# Fitting a helical minibinder to an Actinomyces sensor histidine kinase

The surface covered by this binder ran along helices of a sensor histidine kinase from Actinomyces. It was a long stretch of leucine, valine, isoleucine and alanine side chains, interspersed with charged and polar groups, and the 70-residue minibinder laid two helices against it. All structures and binding changes described here were computed predictions rather than laboratory observations.

Target sequence, possibly a single domain of the kinase: MVIGEVIRHHRLQASAAEQERRHKLDQQRRLVVSELHDTVVRDLSHAVMIAEQARLADPHNARLNQELAAIITPVRTAVEQLRRSLKAMSATEGDDSLLLLAASPPPPLTDTIHTVQQTLAHRDAHLTTHGTNLLDNPSIGPGIRQQLVRIIAELINNAAKYTPPSSTATLTIETDNDTLECMCTNPIDPDQPTSTATSSQLGLIQAQQRVESLGGSLHITHTNDRWTTIFSIPLQPTSPMPTD

Starting binder sequence: PSPRKDRALLRLLEASGELVKKARDIVTAFQRVADAGGKDPELIAERDRARAEYRAALSEQQRAWREFMS

Predicted starting complex, target first:
Amino acid sequence: MVIGEVIRHHRLQASAAEQERRHKLDQQRRLVVSELHDTVVRDLSHAVMIAEQARLADPHNARLNQELAAIITPVRTAVEQLRRSLKAMSATEGDDSLLLLAASPPPPLTDTIHTVQQTLAHRDAHLTTHGTNLLDNPSIGPGIRQQLVRIIAELINNAAKYTPPSSTATLTIETDNDTLECMCTNPIDPDQPTSTATSSQLGLIQAQQRVESLGGSLHITHTNDRWTTIFSIPLQPTSPMPTD
Amino acid sequence: PSPRKDRALLRLLEASGELVKKARDIVTAFQRVADAGGKDPELIAERDRARAEYRAALSEQQRAWREFMS
């Protein structure tokens, strides 16, 4: 009878709506976690720098140096407690996305690009980049920027492994007001066996998890002679709903 | 996932960020006192106010940590 189908259909629609709401709240939480983590590390580093400058300006002022150390030590403890909380949260839920966000800061992207270019140059291959300066846009929060550097480093390290001699890999970054898009594409040797596919698979799975933790999506297309990865990341967290 | 654990984590993140901001403020206030020779009473009063705000932020961060771990 139709009534049972109507009840089941309504229940399925309510469940899907709740799942979408939970997904959006989780995306907002991940962006907040990334932003707060990077902000806390930056502010701690600045406070330590000011304390070291004060010590150098008056190295015989033992009381001042002692007071500054007494301020900084509990702050370092609090930052470490925050890192352990993110790690514990990920392990309890079996979701490694928070752990990926809590990882140590990556090297600058320019260093990774240089290393990849040198690796490719040994076999007369090239990496061409477009739009990497867009990561310096001040509208991009420092936490999102660090995660983008990790994601892009994984993509170009993958290109370094598989780009054949005498060919070119391309990294392209574009932004609009609310979204960063990135494409990394490289030729592949259609005659090469996929013996390294497992290690490439693990790195790309981690990149996808990192993109999804930031509320984005990552897609891979593969032809006989070309590999392409495209991802997008929202650049602005949604504003919290007013609570009154 | 536990909604209580999630709320405790967010409070811990916010309290930890505030603590770091107040630590930056008190270190700056100590530097200003030292740069002025250590005897300027208005800078000393500002340092003491910054110290009180730092202690309040530290206490709140410690409370949030205990809540998360409970």

Each round compared an edited binder with the incumbent, the best design up to that point.

## Round 1: p.Glu14Arg + p.Ile26Met

On the binder's first helix, Glu14 grazed target Leu36, and Ile26 rested against target Ile71. The double variant probably bound worse, according to the prediction, and was dropped. It could not be placed reliably on the target, and the charge reversal could not be separated from the switch to flexible methionine.

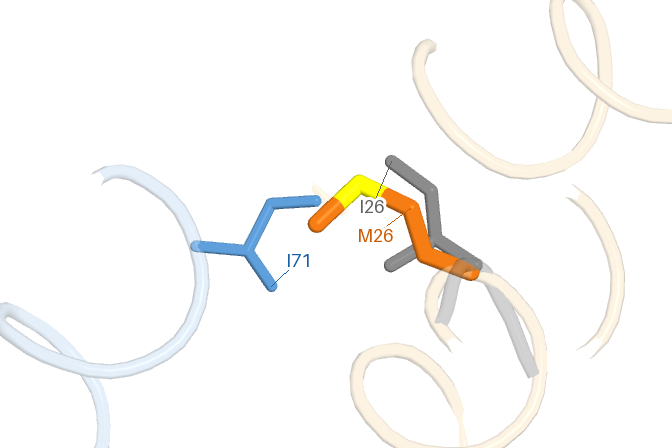
The p.Ile26Met edit beside target Ile71, overlaid on the incumbent's pose, with the old side chain gray, the new one orange and target residues blue. In every panel, a dashed line is a polar contact in that particular model; the text goes by what most predictions agree on, which may be fewer bonds.

## Round 2: p.Trp65Leu

The binder's second helix was altered at Trp65, which lay against target Gln81. Its predicted grip was thereby greatly loosened, and tryptophan stayed. No dependable binding arrangement emerged, but leucine plausibly lacked the broad surface of the indole ring.

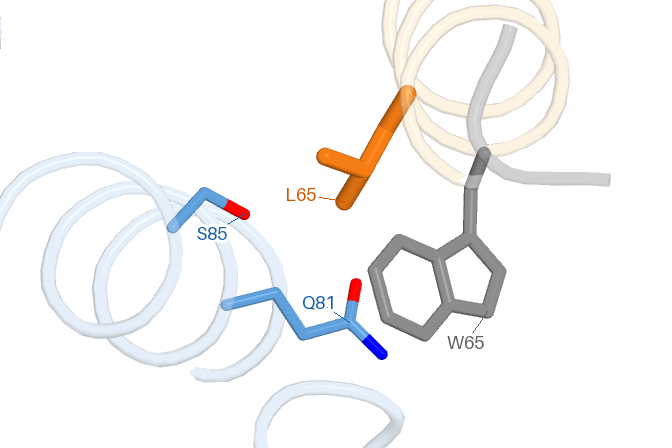
The p.Trp65Leu edit with target Gln81 and Ser85.

## Round 3: p.Leu9Ile + p.Phe30His

Binder Leu9 touched target Leu86 and Met89, while binder Phe30 met target Leu64, Glu67 and Ile71. Following these edits, the binder was expected to bind more tightly, and it became the incumbent.

Ile9 kept target Met89, and His30 exchanged target Ile71 for Leu68. Elsewhere, binder Leu12 and Ser16 replaced Leu13 against target Leu82, binder Val27 gained target Ile71, and binder Lys5 lost target Met89. The first helix may have settled into a better position, though neither edit could be credited alone.

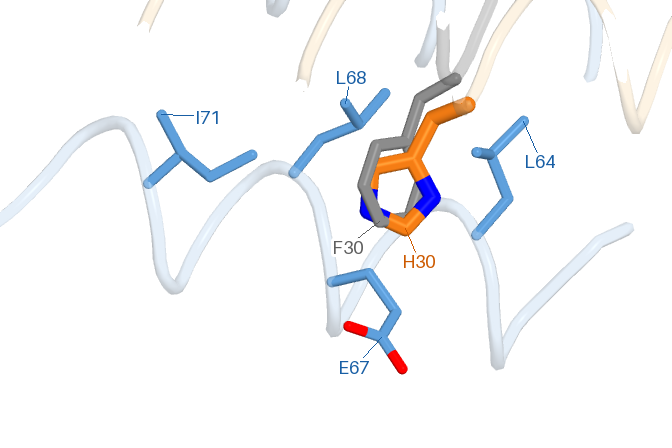
The p.Phe30His edit among target Leu64, Glu67, Leu68 and Ile71.

## Round 4: p.Leu19Ala + p.Arg24Val

Midway along the first helix, Leu19 contacted target Leu44, and Arg24 formed a salt bridge with target Asp43. This variant was predicted to bind far worse and was discarded. Its placement was uncertain, but shortening both side chains could have removed nonpolar packing and charge pairing together.

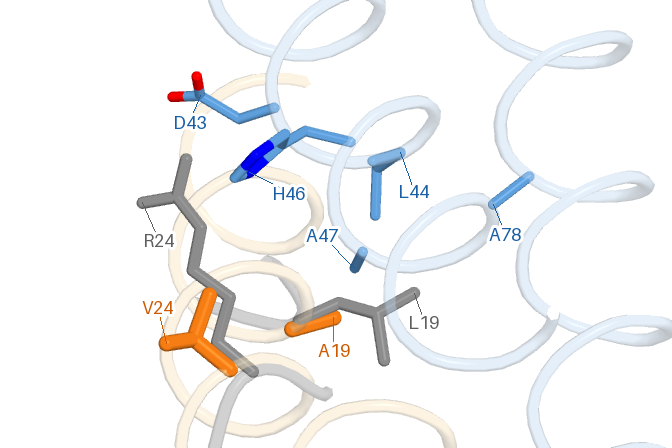
The p.Leu19Ala + p.Arg24Val edits overlaid on the incumbent's pose, near target Asp43, Leu44 and Ala47.

## Round 5: p.His30Leu

The binder was changed at His30, which sat against target Leu64, Glu67 and Leu68. Its modelled grip tightened greatly, and the edit was carried forward. Leu30 retained only Glu67 as a partner, so the contacts did not explain the gain. Perhaps leucine suited this largely nonpolar patch because burying histidine means stripping water from its polar ring.

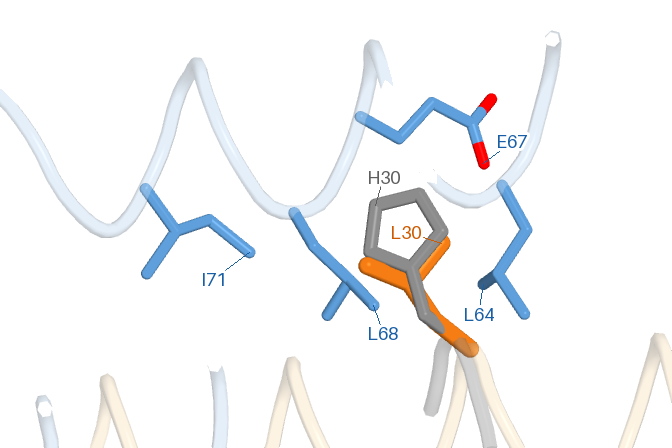
The p.His30Leu edit with target Leu64, Glu67, Leu68 and Ile71.

## Round 6: p.Arg24Gln + p.Leu30Asn

Binder Arg24 paired with target Asp43, and binder Leu30 leaned on target Glu67. Following their replacement by amides, the binder was expected to bind far less tightly, so the incumbent stood. No trustworthy pose resulted. Lost charge at position 24 and added polarity at position 30 were both possible causes.

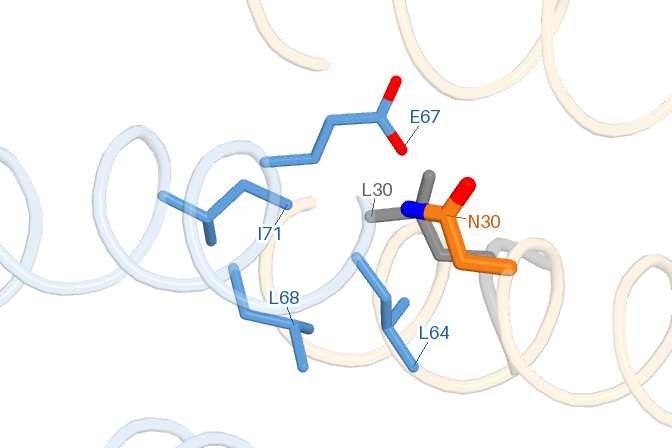
The p.Leu30Asn edit superimposed on the incumbent's pose, with target Leu64, Glu67, Leu68 and Ile71.

## Round 7: p.Leu13Arg

Leu13, on the first helix, nestled against target Val33, Leu36 and His37. The p.Leu13Arg variant was computed to bind far worse and was set aside. Its position on the target was unresolved, but a long, charged side chain was probably hard to accommodate among these mostly nonpolar neighbours.

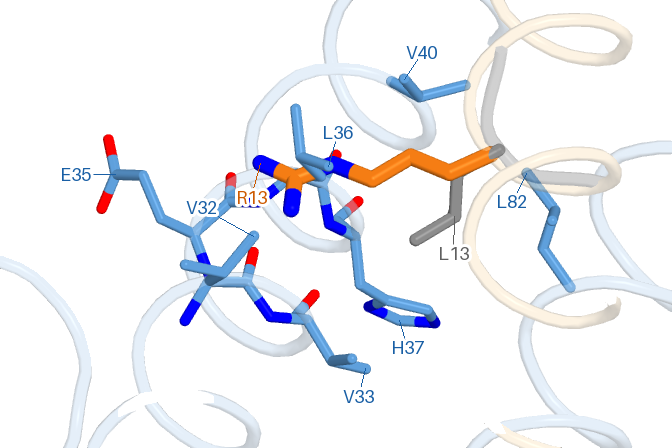
The p.Leu13Arg edit overlaid on the incumbent's pose, near target Val33, Leu36, His37 and Leu82.

## Round 8: p.Arg24Val

The binder was altered only at Arg24, the salt-bridge partner of target Asp43. Its predicted hold was thereby loosened, and arginine remained.

Val24 touched target Ala47 but could not pair with Asp43. Binder Leu13, Leu19 and Trp65 also lost target Val33, Leu44 and Ser85, respectively. Arginine's charge, reach or both seemed useful, and the larger penalty in round 4 suggested that Leu19 mattered too, although the incumbent differed then.

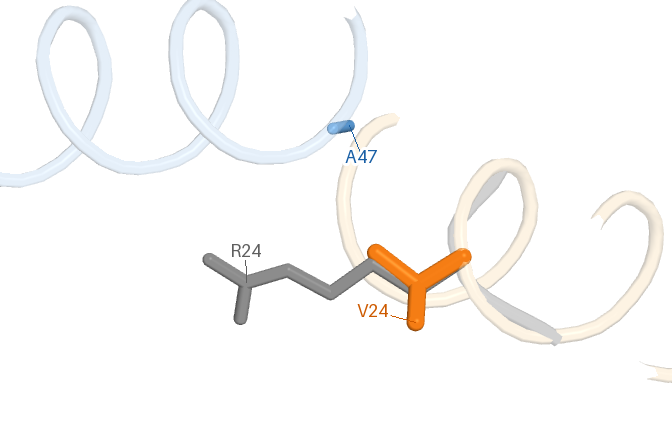
The p.Arg24Val edit beside target Ala47, with the earlier binder overlaid on the variant's pose.

## Round 9: p.Tyr54Leu

On the second helix, Tyr54 pressed against target Ile71 and hydrogen-bonded to its backbone. Following p.Tyr54Leu, the binder was predicted to bind much less tightly, and the edit was dropped. With no reliable pose, the cause remained open, since leucine removed both the aromatic ring and its hydroxyl.

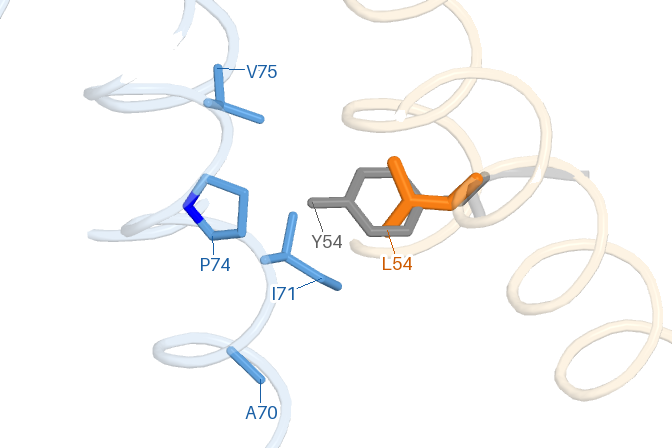
The p.Tyr54Leu edit superimposed on the incumbent's pose, with target Ala70, Ile71, Pro74 and Val75.

## Round 10: p.Pro1Ile

Pro1, in the binder's opening loop, only brushed target Asp26, Arg29 and Glu93. The p.Pro1Ile variant bound about equally in the prediction and was not kept. Ile1 merely skimmed Glu93, and binder Leu13 lost target Val33. The terminus probably engaged too lightly for its side chain to matter.

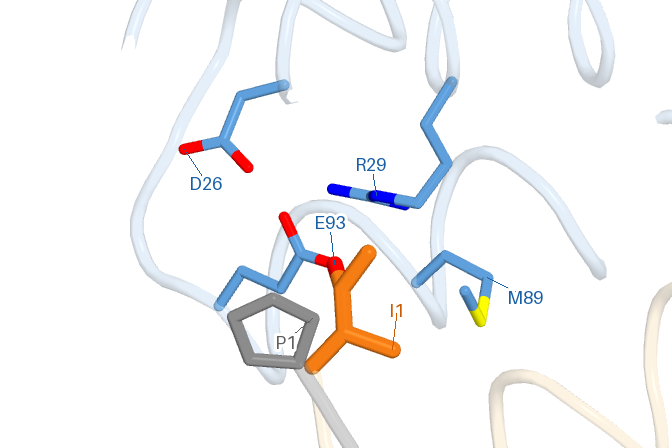
The p.Pro1Ile edit with target Asp26, Arg29, Met89 and Glu93.

## Round 11: p.Val20Ala

The binder's first helix was edited at Val20, which faced target Asp43 and Leu44. Its computed grip was thereby tightened, making this the incumbent.

Ala20 kept both partners. Binder Leu13 traded target Val33 for Leu82, binder Arg24 gained target Ala47 and Ile50, and binder Trp65 lost target Ser85. The smaller side chain may have let the helix seat more comfortably, and alanine also favors helical structure more than valine does.

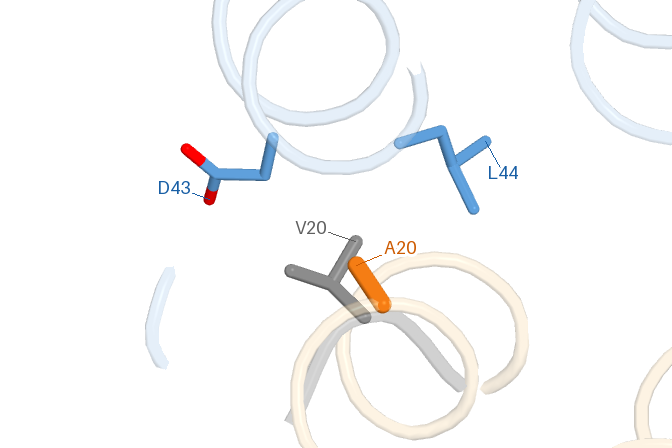
The p.Val20Ala edit beside target Asp43 and Leu44, with the earlier binder overlaid on the variant's pose.

## Round 12: p.Glu14Trp

Binder Glu14 had no consistent partner on the target. Following p.Glu14Trp, the binder was expected to bind about as tightly as the incumbent, which stayed. Trp14 reached target Pro237, outside the main helical site, but that peripheral contact apparently added little.

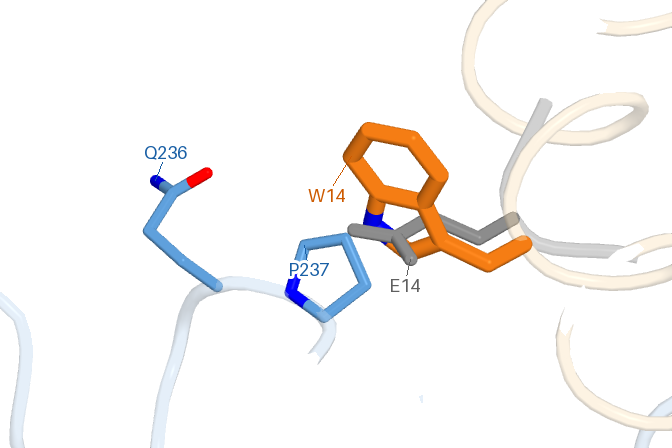
The p.Glu14Trp edit with target Gln236 and Pro237.

## Round 13: p.Leu30His + p.Gln61Ile

Binder Leu30 touched target Glu67, while Gln61 on the second helix hydrogen-bonded to target Gln81. This variant was predicted to bind far worse and was discarded. It had no well-defined pose. Reversing round 5 might have accounted for the loss by itself, so the cost of removing glutamine's hydrogen bond remained unknown.

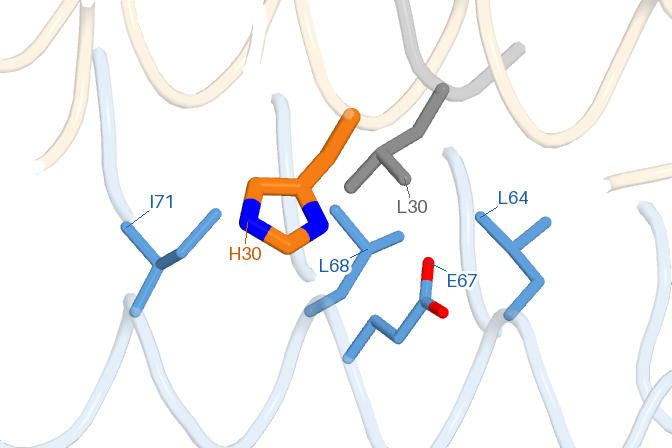
The p.Leu30His edit among target Leu64, Glu67, Leu68 and Ile71.

## Round 14: p.Tyr54Phe

The binder was altered at Tyr54, which still contacted target Ile71 but no longer showed the backbone hydrogen bond. Its modelled grip stayed about as it was, and tyrosine was retained. Phe54 lay against target Ile71 and Val75. Set beside the leucine of round 9, this suggested that the ring mattered more than the hydroxyl.

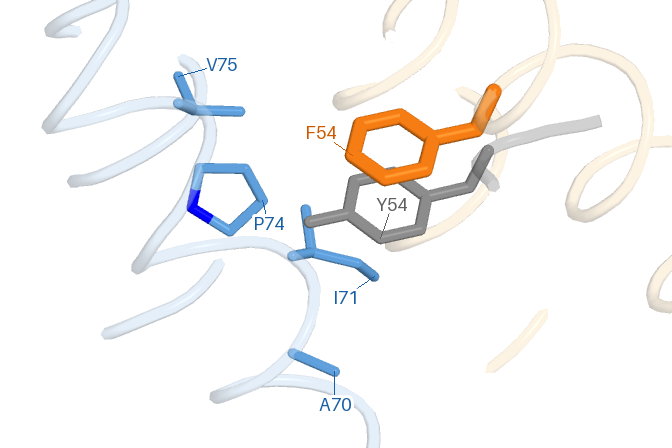
The p.Tyr54Phe edit with target Ala70, Ile71, Pro74 and Val75.

## Round 15: p.Asp25Asn + p.Tyr54Phe

Asp25, on the binder's first helix, made no lasting target contact, while Tyr54 rested on target Ile71. Following both edits, the binder was predicted to bind about as tightly as before, and neither was kept. Asn25 also found no steady partner, and Phe54 again met target Ile71 and Val75. Comparison with round 14 implied that the charge at position 25 mattered little.

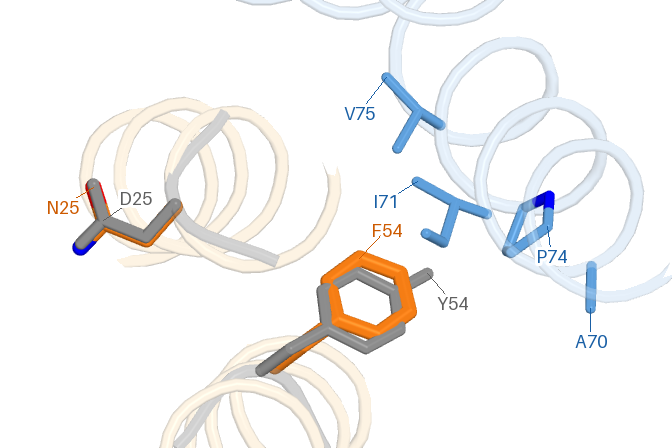
The p.Asp25Asn + p.Tyr54Phe edits with target Ala70, Ile71, Pro74 and Val75.

## What the predictions favored

The best design came from round 11 and carried p.Leu9Ile + p.Val20Ala + p.Phe30Leu relative to the start. It was predicted to bind far better than the starting binder, with a confidently modelled interface.

Final binder sequence: PSPRKDRAILRLLEASGELAKKARDIVTALQRVADAGGKDPELIAERDRARAEYRAALSEQQRAWREFMS

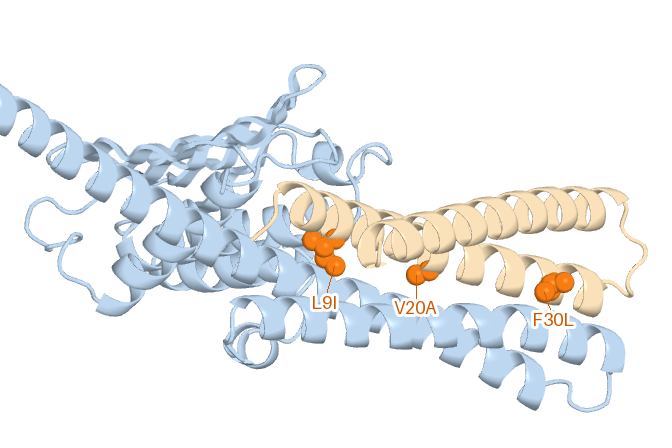
The whole final complex, with the target pale blue, the binder pale orange and side chains differing from the start as orange spheres.

On the binder's first helix, the predictions favored nonpolar Leu13 against target Leu36, His37 and Leu82, small Ala20 against target Asp43 and Leu44, and leucine over histidine at position 30, beside target Glu67. They also preferred long, charged Arg24, although in the final model it lay along target Ala47 and Ile50 without its earlier salt bridge. Support for binder Ile9 and Leu19 came only from paired edits.

On the second helix, they favored aromatic rings: tyrosine or phenylalanine at position 54 against target Ile71, and tryptophan at position 65 against target Gln81 and Arg84. Binder Arg51 and Gln61 made polar links to target Glu67 and Gln81, respectively, but neither was tested alone.

The edits tried at binder positions 1, 14 and 25 made little difference. The predictions argued against arginine at 13, valine at 24, polar side chains at 30, and leucine in place of the ring at 54 or 65.